# Mutating a minibinder against slr1513

The target is the membrane-associated protein slr1513, or possibly one domain of it.

Target sequence: MAKPANKLVIVTEKILLKKIAKIIDESGAKGYTVMNTGGKGSRNVRSSGQPNTSDIEANIKFEILTETREMAEEIADRVAVKYFNDYAGIIYICSAEVLYGHTFCGPEGC

Starting binder sequence: GRKPVRILDPRPRDDGSLEVDVRTDDGSFTAIITPRRDDVDVDLGNRVYTYPRESDDLDYALLLLNDAVRQQ

The two are predicted to dock like this:
Amino acid sequence: MAKPANKLVIVTEKILLKKIAKIIDESGAKGYTVMNTGGKGSRNVRSSGQPNTSDIEANIKFEILTETREMAEEIADRVAVKYFNDYAGIIYICSAEVLYGHTFCGPEGC
Amino acid sequence: GRKPVRILDPRPRDDGSLEVDVRTDDGSFTAIITPRRDDVDVDLGNRVYTYPRESDDLDYALLLLNDAVRQQ
Repeated sequence: MAKPANKLVIVTEKILLKKIAKIIDESGAKGYTVMNTGGKGSRNVRSSGQPNTSDIEANIKFEILTETREMAEEIADRVAVKYFNDYAGIIYICSAEVLYGHTFCGPEGC
Repeated sequence: GRKPVRILDPRPRDDGSLEVDVRTDDGSFTAIITPRRDDVDVDLGNRVYTYPRESDDLDYALLLLNDAVRQQ
């Protein structure tokens, strides 16, 4: 049975990786994925074109699944307030459905 | 500094456009992002911004939205 969830996405400068990971950990979120981002929208280009080499790995993308919208919004607000006056980035929240929720919702499940 | 922008619940429409809820300090509205052959239109309701279509990724579309909102 699908479970409703929230996907918080943060795309920002790689230098913020550890700082954002700390905010996520402090929020109580169970986990997240992180990847280097390529493509024209992130100023990093991977498979769609050749960037100058100084732009490679300039951005990271976090995807955080949360059970409540409030948790996603709290993380987003903390990141934006603390870093997005000084660093480039975007944050968005999507509705999601989790089909195999026991690994995502913790040992007790949803 | 930069105006904070909450980008919420991007959702595709049947015509291939993307509908996105936006909340700022000045209020809330729904934006429509429409890819064309060579361009992407970002319609904020009161104004349409046009950008090169350099990617079909969701993140690119939302980066354009963020840029358009900050130009308001």

Nothing here is measured in a lab: every structure and every outcome is a computed prediction.

## The first strand and the helix

Q: Step 1 is p.Arg2Leu + p.Asp9His + p.Leu62Trp. The binder's Arg2 grazes target Phe84, Asn85 and Ala88, and its helix residue Leu62 rests on target Tyr92. Its loop residue Asp9 forms a salt bridge with target Arg69 and hydrogen bonds with Ile93 and Ser95. What happens?

A: Predicted affinity decreases sharply, and the starting design remains the incumbent, the best so far. No reliable binding pose emerges. Lost charge pairing or tryptophan's bulk could be responsible, but the mutations cannot be separated.

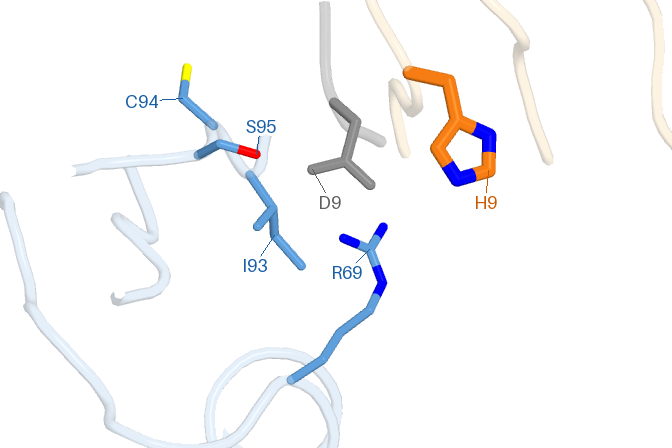
Binder p.Asp9His near target Arg69, Ile93 and Ser95, with the old side chain gray, the new one orange and target residues blue. Only one of the repeated predictions is pictured each time, with dashes for its possible hydrogen bonds; only those that persist from model to model count as bonds in the text.

Q: Asn66, in the binder's helix, lies against target Ile90. How does p.Asn66Leu fare in step 2?

A: It scores far below the incumbent, with no dependable pose. Leucine looks like a natural partner for isoleucine, so the contacts offer no explanation. Perhaps this position needs a polar side chain.

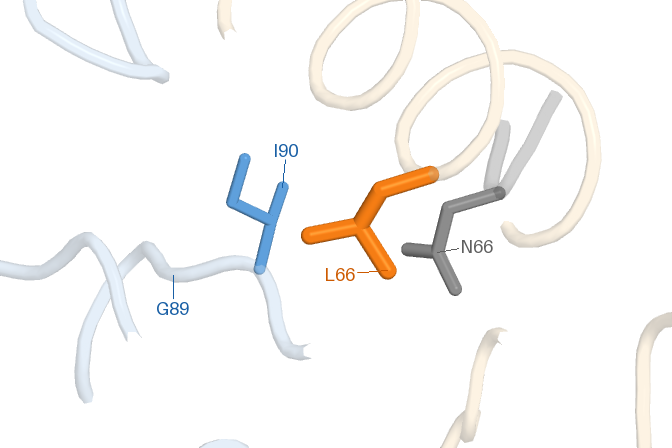
Binder p.Asn66Leu beside target Gly89 and Ile90.

Q: One helical turn away, binder Leu63 also touches target Ile90. What does p.Leu63Met do in step 3?

A: Predicted affinity increases, and this design becomes the incumbent. Met63 keeps the Ile90 contact and adds target Val45. A longer, more flexible hydrophobic chain probably fits this surface better.

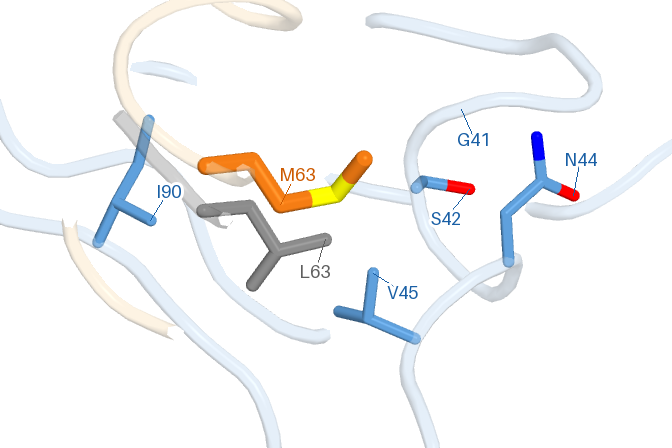
Binder p.Leu63Met with target Val45, Ile90 and nearby residues.

Q: Step 4 is p.Ile7Gln + p.Leu8Val + p.Pro10Phe. In the binder's first strand, Ile7 covers target Tyr92 and pairs its backbone with Ile93, while Leu8 leans on Ile93. Just beyond, binder Pro10 meets target Cys94. What is the result?

A: The variant is expected to be a much weaker binder, and its placement is uncertain. Making position 7 polar, shortening position 8 and replacing a rigid proline could each disturb the strand pairing.

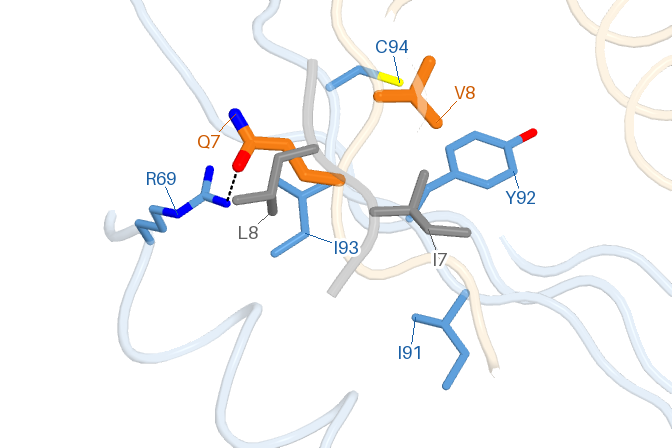
Binder p.Ile7Gln + p.Leu8Val near target Tyr92, Ile93 and Cys94.

## The N-terminal loop and outlying positions

Q: Binder Pro4 sits against Asp77, Ala80 and Val81 of a target helix, and binder Asn66 against target Ile90. How does step 5, p.Pro4Lys + p.Asn66Glu, compare?

A: It scores about level with the incumbent, which stays. In a shifted pose, Lys4 forms a salt bridge with target Asp77, while Glu66 only brushes Gly89 and Ile90. The new charge pair may offset lost packing, or both mutations may be neutral.

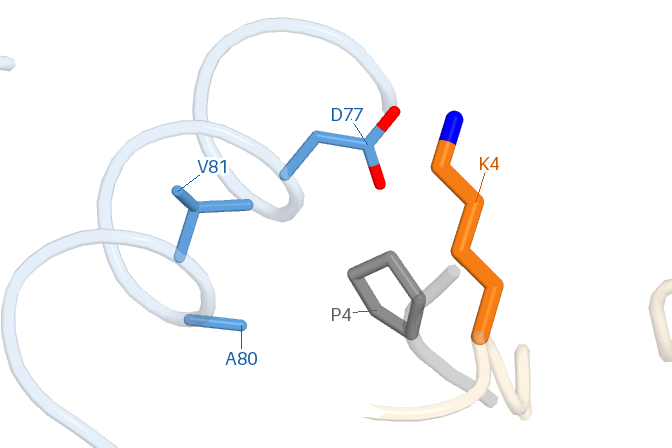
Binder p.Pro4Lys beside target Asp77, Ala80 and Val81.

Q: Step 6 is p.Arg2Tyr + p.Pro4Leu. In the incumbent, binder Arg2 has no lasting target contact, and Pro4 touches target Asp77, Ala80 and Val81. Which way does the prediction move?

A: Predicted affinity increases, and both mutations are carried forward. Tyr2 settles against target Ala80, Phe84 and Asn85, while Leu4 touches only Asp77. An aromatic ring covering a partly hydrophobic patch is a plausible source of the gain, though neither mutation is tested alone.

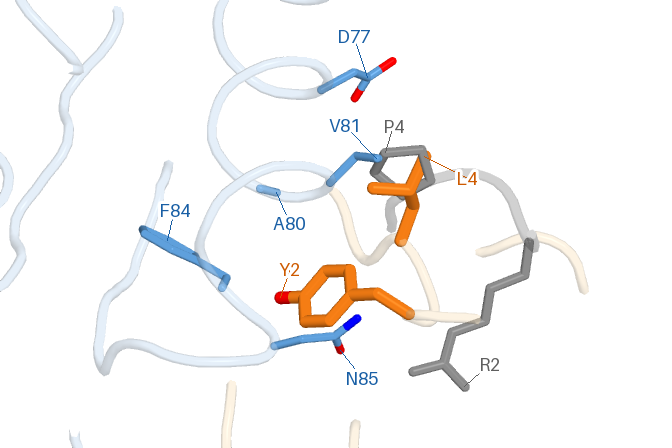
Binder p.Arg2Tyr + p.Pro4Leu with target Asp77, Ala80, Phe84 and Asn85.

Q: Binder Pro12, in the second strand, and Asp67, in the helix, make no consistent target contact. Arg23, in the third strand, forms a salt bridge with target Glu73. What follows from step 7, p.Pro12Ala + p.Arg23Leu + p.Asp67Gly?

A: The design scores far below the incumbent. None of the new residues holds a target contact, the pose shifts, and binder Tyr2 leaves target Ala80 and Phe84. Besides the lost salt bridge, the binder's own fold may suffer, since glycine tends to destabilize helices.

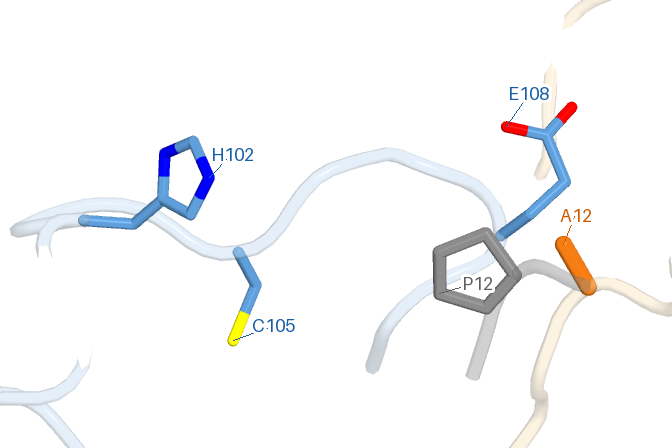
Binder p.Pro12Ala with target His102, Cys105 and Glu108.

## Along the paired strand

Q: Step 8 makes one mutation, p.Pro10Asp, where the binder's proline rests on target Cys94. How does it fare?

A: Predicted affinity decreases steeply, and no convincing pose is found. Aspartate likely suits this nonpolar contact poorly and lacks the ring that restrains the loop. A similar loss of proline might have contributed in step 4.

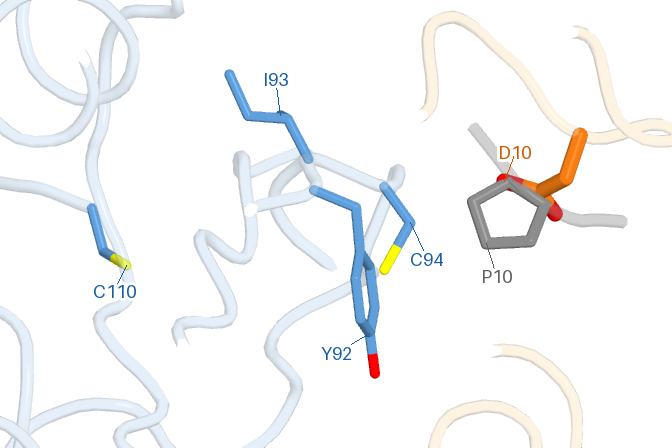
Binder p.Pro10Asp near target Tyr92, Ile93, Cys94 and Cys110.

Q: Binder Leu8 lies against target Ile93. What does p.Leu8Glu do in step 9?

A: The variant is expected to be a weaker binder than the incumbent. The pose shifts, and Glu8 ends up near target Glu73. Repulsion between the two acids, along with lost hydrophobic packing, is the likely cost.

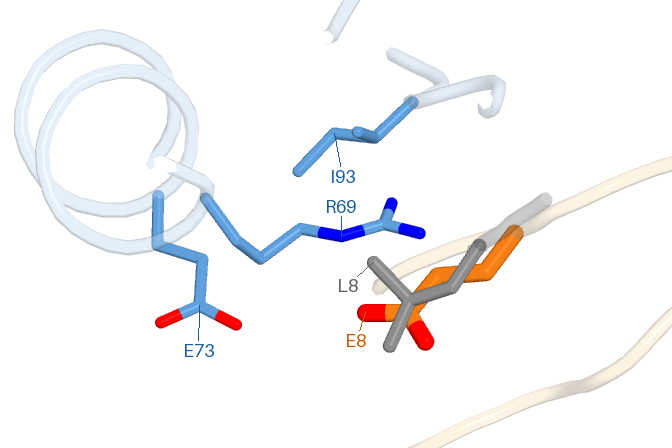
Binder p.Leu8Glu among target Arg69, Glu73 and Ile93.

Q: Step 10 is p.Gly1Pro + p.Leu8Tyr + p.Arg70Gln. Of the three old binder residues, only Leu8 keeps a target contact, with Ile93. What is the outcome?

A: It scores above the incumbent and replaces it, bringing all three mutations along. Tyr8 spans target Arg69, Glu73 and Ile93 and hydrogen-bonds to Glu73. Pro1 skims target Asn85, and Gln70 has no stable partner there. As the pose shifts, binder Tyr2 gains a backbone hydrogen bond to Asn85, and binder Arg23 loses its Glu73 salt bridge, which thus seems dispensable. The ring's wider coverage is a likely benefit, though it is not isolated.

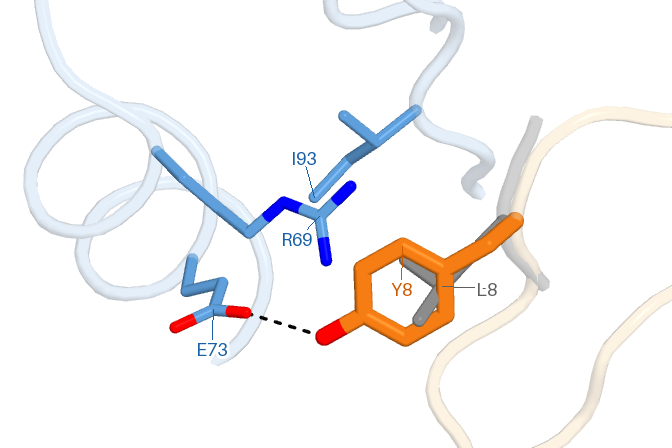
Binder p.Leu8Tyr among target Arg69, Glu73 and Ile93.

Q: Binder Asp9 now hydrogen-bonds to the backbones of target Ile93 and Ser95, and binder Leu62 still touches target Tyr92. How does step 11, p.Asp9Asn + p.Leu62Tyr, turn out?

A: A far weaker binder is expected, with no trustworthy pose. Asparagine keeps aspartate's shape but drops its charge, while tyrosine adds bulk. These two positions also change together in step 1, so their effects remain entangled.

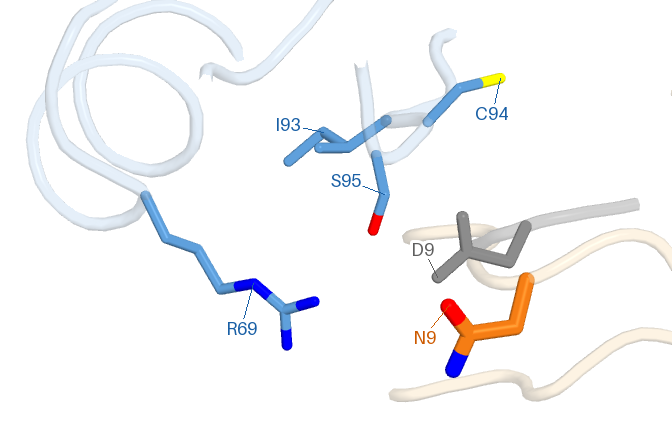
Binder p.Asp9Asn near target Arg69, Ile93 and Ser95, with the variant overlaid on the earlier design's pose.

Q: Step 12 restores three starting residues through p.Pro1Gly + p.Leu4Pro + p.Tyr8Leu. Binder Pro1 grazes target Asn85, Leu4 touches Asp77, and Tyr8 covers Arg69, Glu73 and Ile93. What happens?

A: Predicted affinity decreases. In a shifted pose, Gly1 still grazes Asn85, Pro4 finds no regular partner, and Leu8 reaches only Ile93. Binder Arg23 regains its salt bridge to target Glu73, but that does not make up the loss. This supports a ring at position 8 without proving its role.

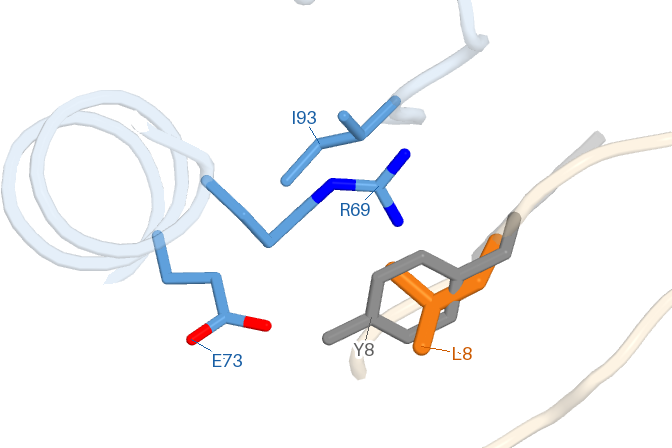
Binder p.Tyr8Leu among target Arg69, Glu73 and Ile93.

## The helix, the loops and position 8

Q: Step 13 is p.Leu62Phe alone, at the binder helix's contact with target Tyr92. How does it compare?

A: It scores far below the incumbent. Phe62 touches target Tyr92 and Cys94, but the pose moves. Binder Pro10 picks up target Val98, and binder Pro35 picks up Cys105 and Gly106. Meanwhile, binder Tyr2 loses target Asn85, and Asp9 loses its hydrogen bond to Ser95. The ring probably pushes the binder out of position, which would also fit the tryptophan and tyrosine results here.

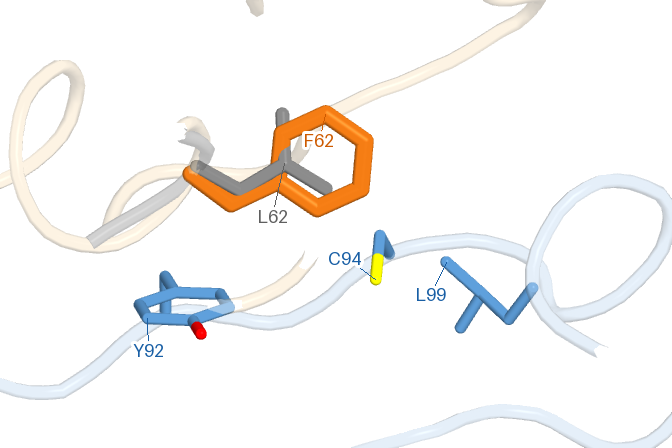
Binder p.Leu62Phe near target Tyr92, Cys94 and Leu99, with the old binder overlaid on the new pose.

Q: Binder Tyr2 lies on target Ala80, Phe84 and Asn85, Leu4 on Asp77, and Tyr8 on Arg69, Glu73 and Ile93. What comes of step 14, p.Tyr2Trp + p.Leu4Asn + p.Tyr8Lys?

A: Predicted affinity decreases greatly, and the binder has no well-defined placement. Tryptophan may be too large, asparagine gives up hydrophobic surface, and lysine could be repelled by target Arg69. Any of these might contribute.

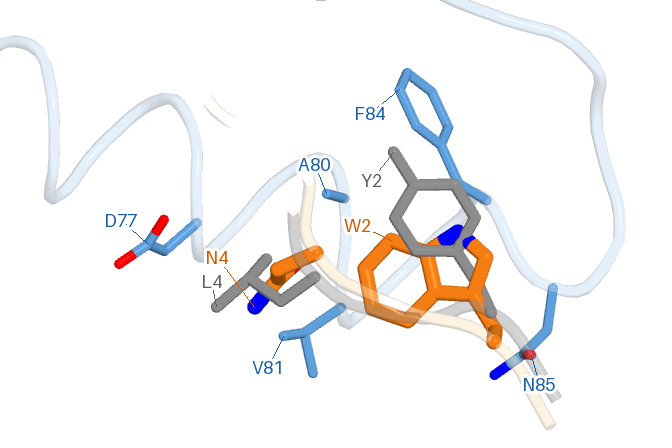
Binder p.Tyr2Trp + p.Leu4Asn near target Asp77, Ala80, Phe84 and Asn85, with the variant overlaid on the earlier design's pose.

Q: Step 15 is p.Tyr2Arg + p.Asp9Gly. Binder Tyr2 covers target Ala80, Phe84 and Asn85, and Asp9 bonds to the backbones of Ile93 and Ser95. What is predicted?

A: The variant is expected to be a much weaker binder. The pose shifts, with Arg2 touching Asn85 and hydrogen-bonding to the Phe84 backbone. Gly9 keeps the backbone bond to Ile93 but loses Ser95. Giving up both ring packing and a polar anchor probably loosens the two ends of the strand.

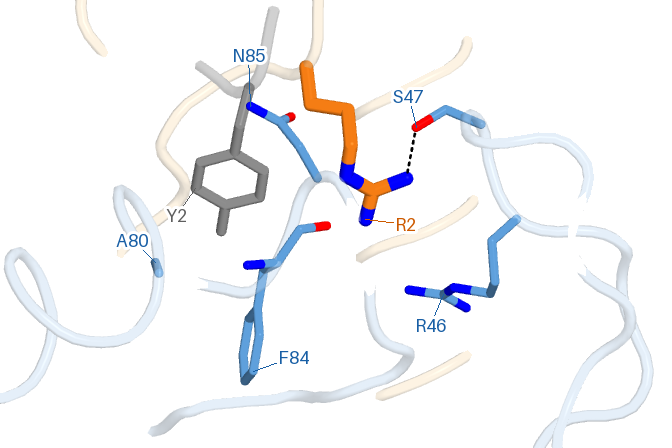
Binder p.Tyr2Arg with target Ala80, Phe84, Asn85 and nearby residues.

Q: Binder Leu4 touches target Asp77, Asp9 bonds to Ile93 and Ser95, and Leu62 meets Tyr92. How does step 16, p.Leu4Gly + p.Asp9Glu + p.Leu62Phe, fare?

A: It scores far below the incumbent and yields no credible pose. Phe62 alone causes a large drop in step 13, so little can be concluded about Gly4 or the longer acid at position 9.

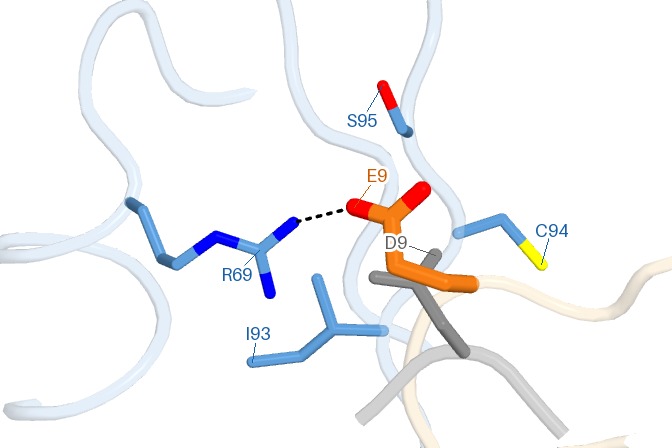
Binder p.Asp9Glu near target Arg69, Ile93, Cys94 and Ser95.

Q: Step 17, p.Tyr8Phe, removes the hydroxyl from the binder residue that covers target Arg69, Glu73 and Ile93 and hydrogen-bonds to Glu73. What is the effect?

A: Predicted affinity is essentially unchanged, and the incumbent stays. Phe8 covers the same three residues without the hydrogen bond. The pose shifts, binder Arg23 regains its Glu73 salt bridge, and binder Arg6 loses its packing against Glu73. The ring seems to matter more than the hydroxyl, although the restored bridge may compensate.

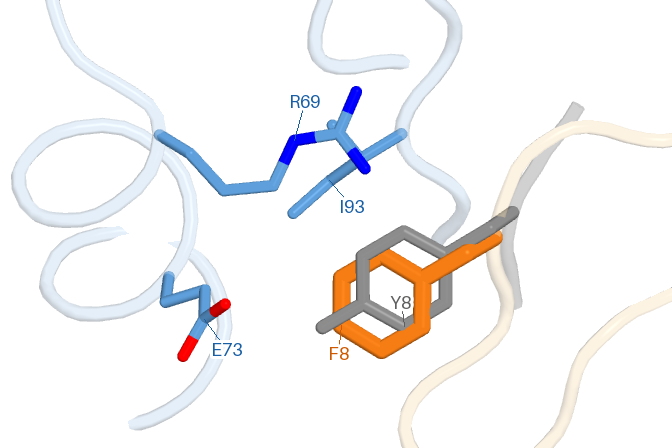
Binder p.Tyr8Phe among target Arg69, Glu73 and Ile93.

## The whole interface

The best design comes from step 10 and carries p.Gly1Pro + p.Arg2Tyr + p.Pro4Leu + p.Leu8Tyr + p.Leu63Met + p.Arg70Gln. It scores far above the starting design, and its interface is predicted with confidence.

Final binder sequence: PYKLVRIYDPRPRDDGSLEVDVRTDDGSFTAIITPRRDDVDVDLGNRVYTYPRESDDLDYALMLLNDAVQQQ

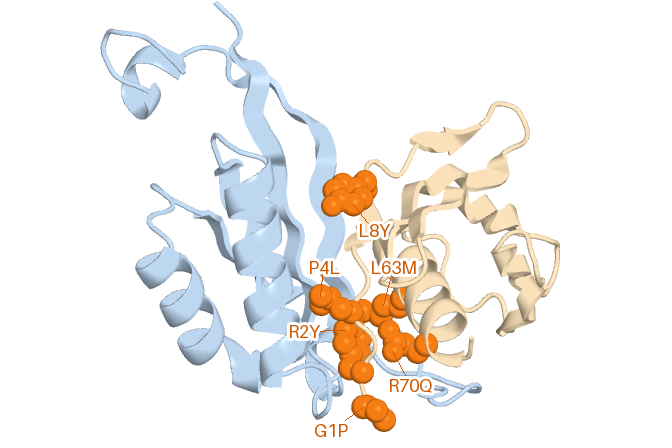
The final complex, with the target pale blue, the binder pale orange and side chains that differ from the start as orange spheres.

The predictions favor a binder strand that pairs with target Ile93, with Ile7 against target Tyr92 and an aromatic ring at position 8 across target Arg69, Glu73 and Ile93. The strand is flanked by Arg6, which forms salt bridges with target Glu73 and Asp77, and by Asp9 and Pro10, which meet target Ser95 and Cys94. In the binder's N-terminal loop, they favor Tyr2 on target Ala80, Phe84 and Asn85, together with Leu4 on Asp77.

In the binder's helix, the preferred side chains are leucine at 62 against target Tyr92, and methionine at 63 and asparagine at 66 against target Ile90. Binder Leu58 and Asp59 also engage Tyr92, and Asp59 pairs with target Lys61, though neither is varied here.

The predictions argue against an aromatic ring at binder position 62, leucine at 66, glutamate at 8 and aspartate at 10. Asp9 is also safest kept: every design that replaces it scores far lower, although each carries other mutations too.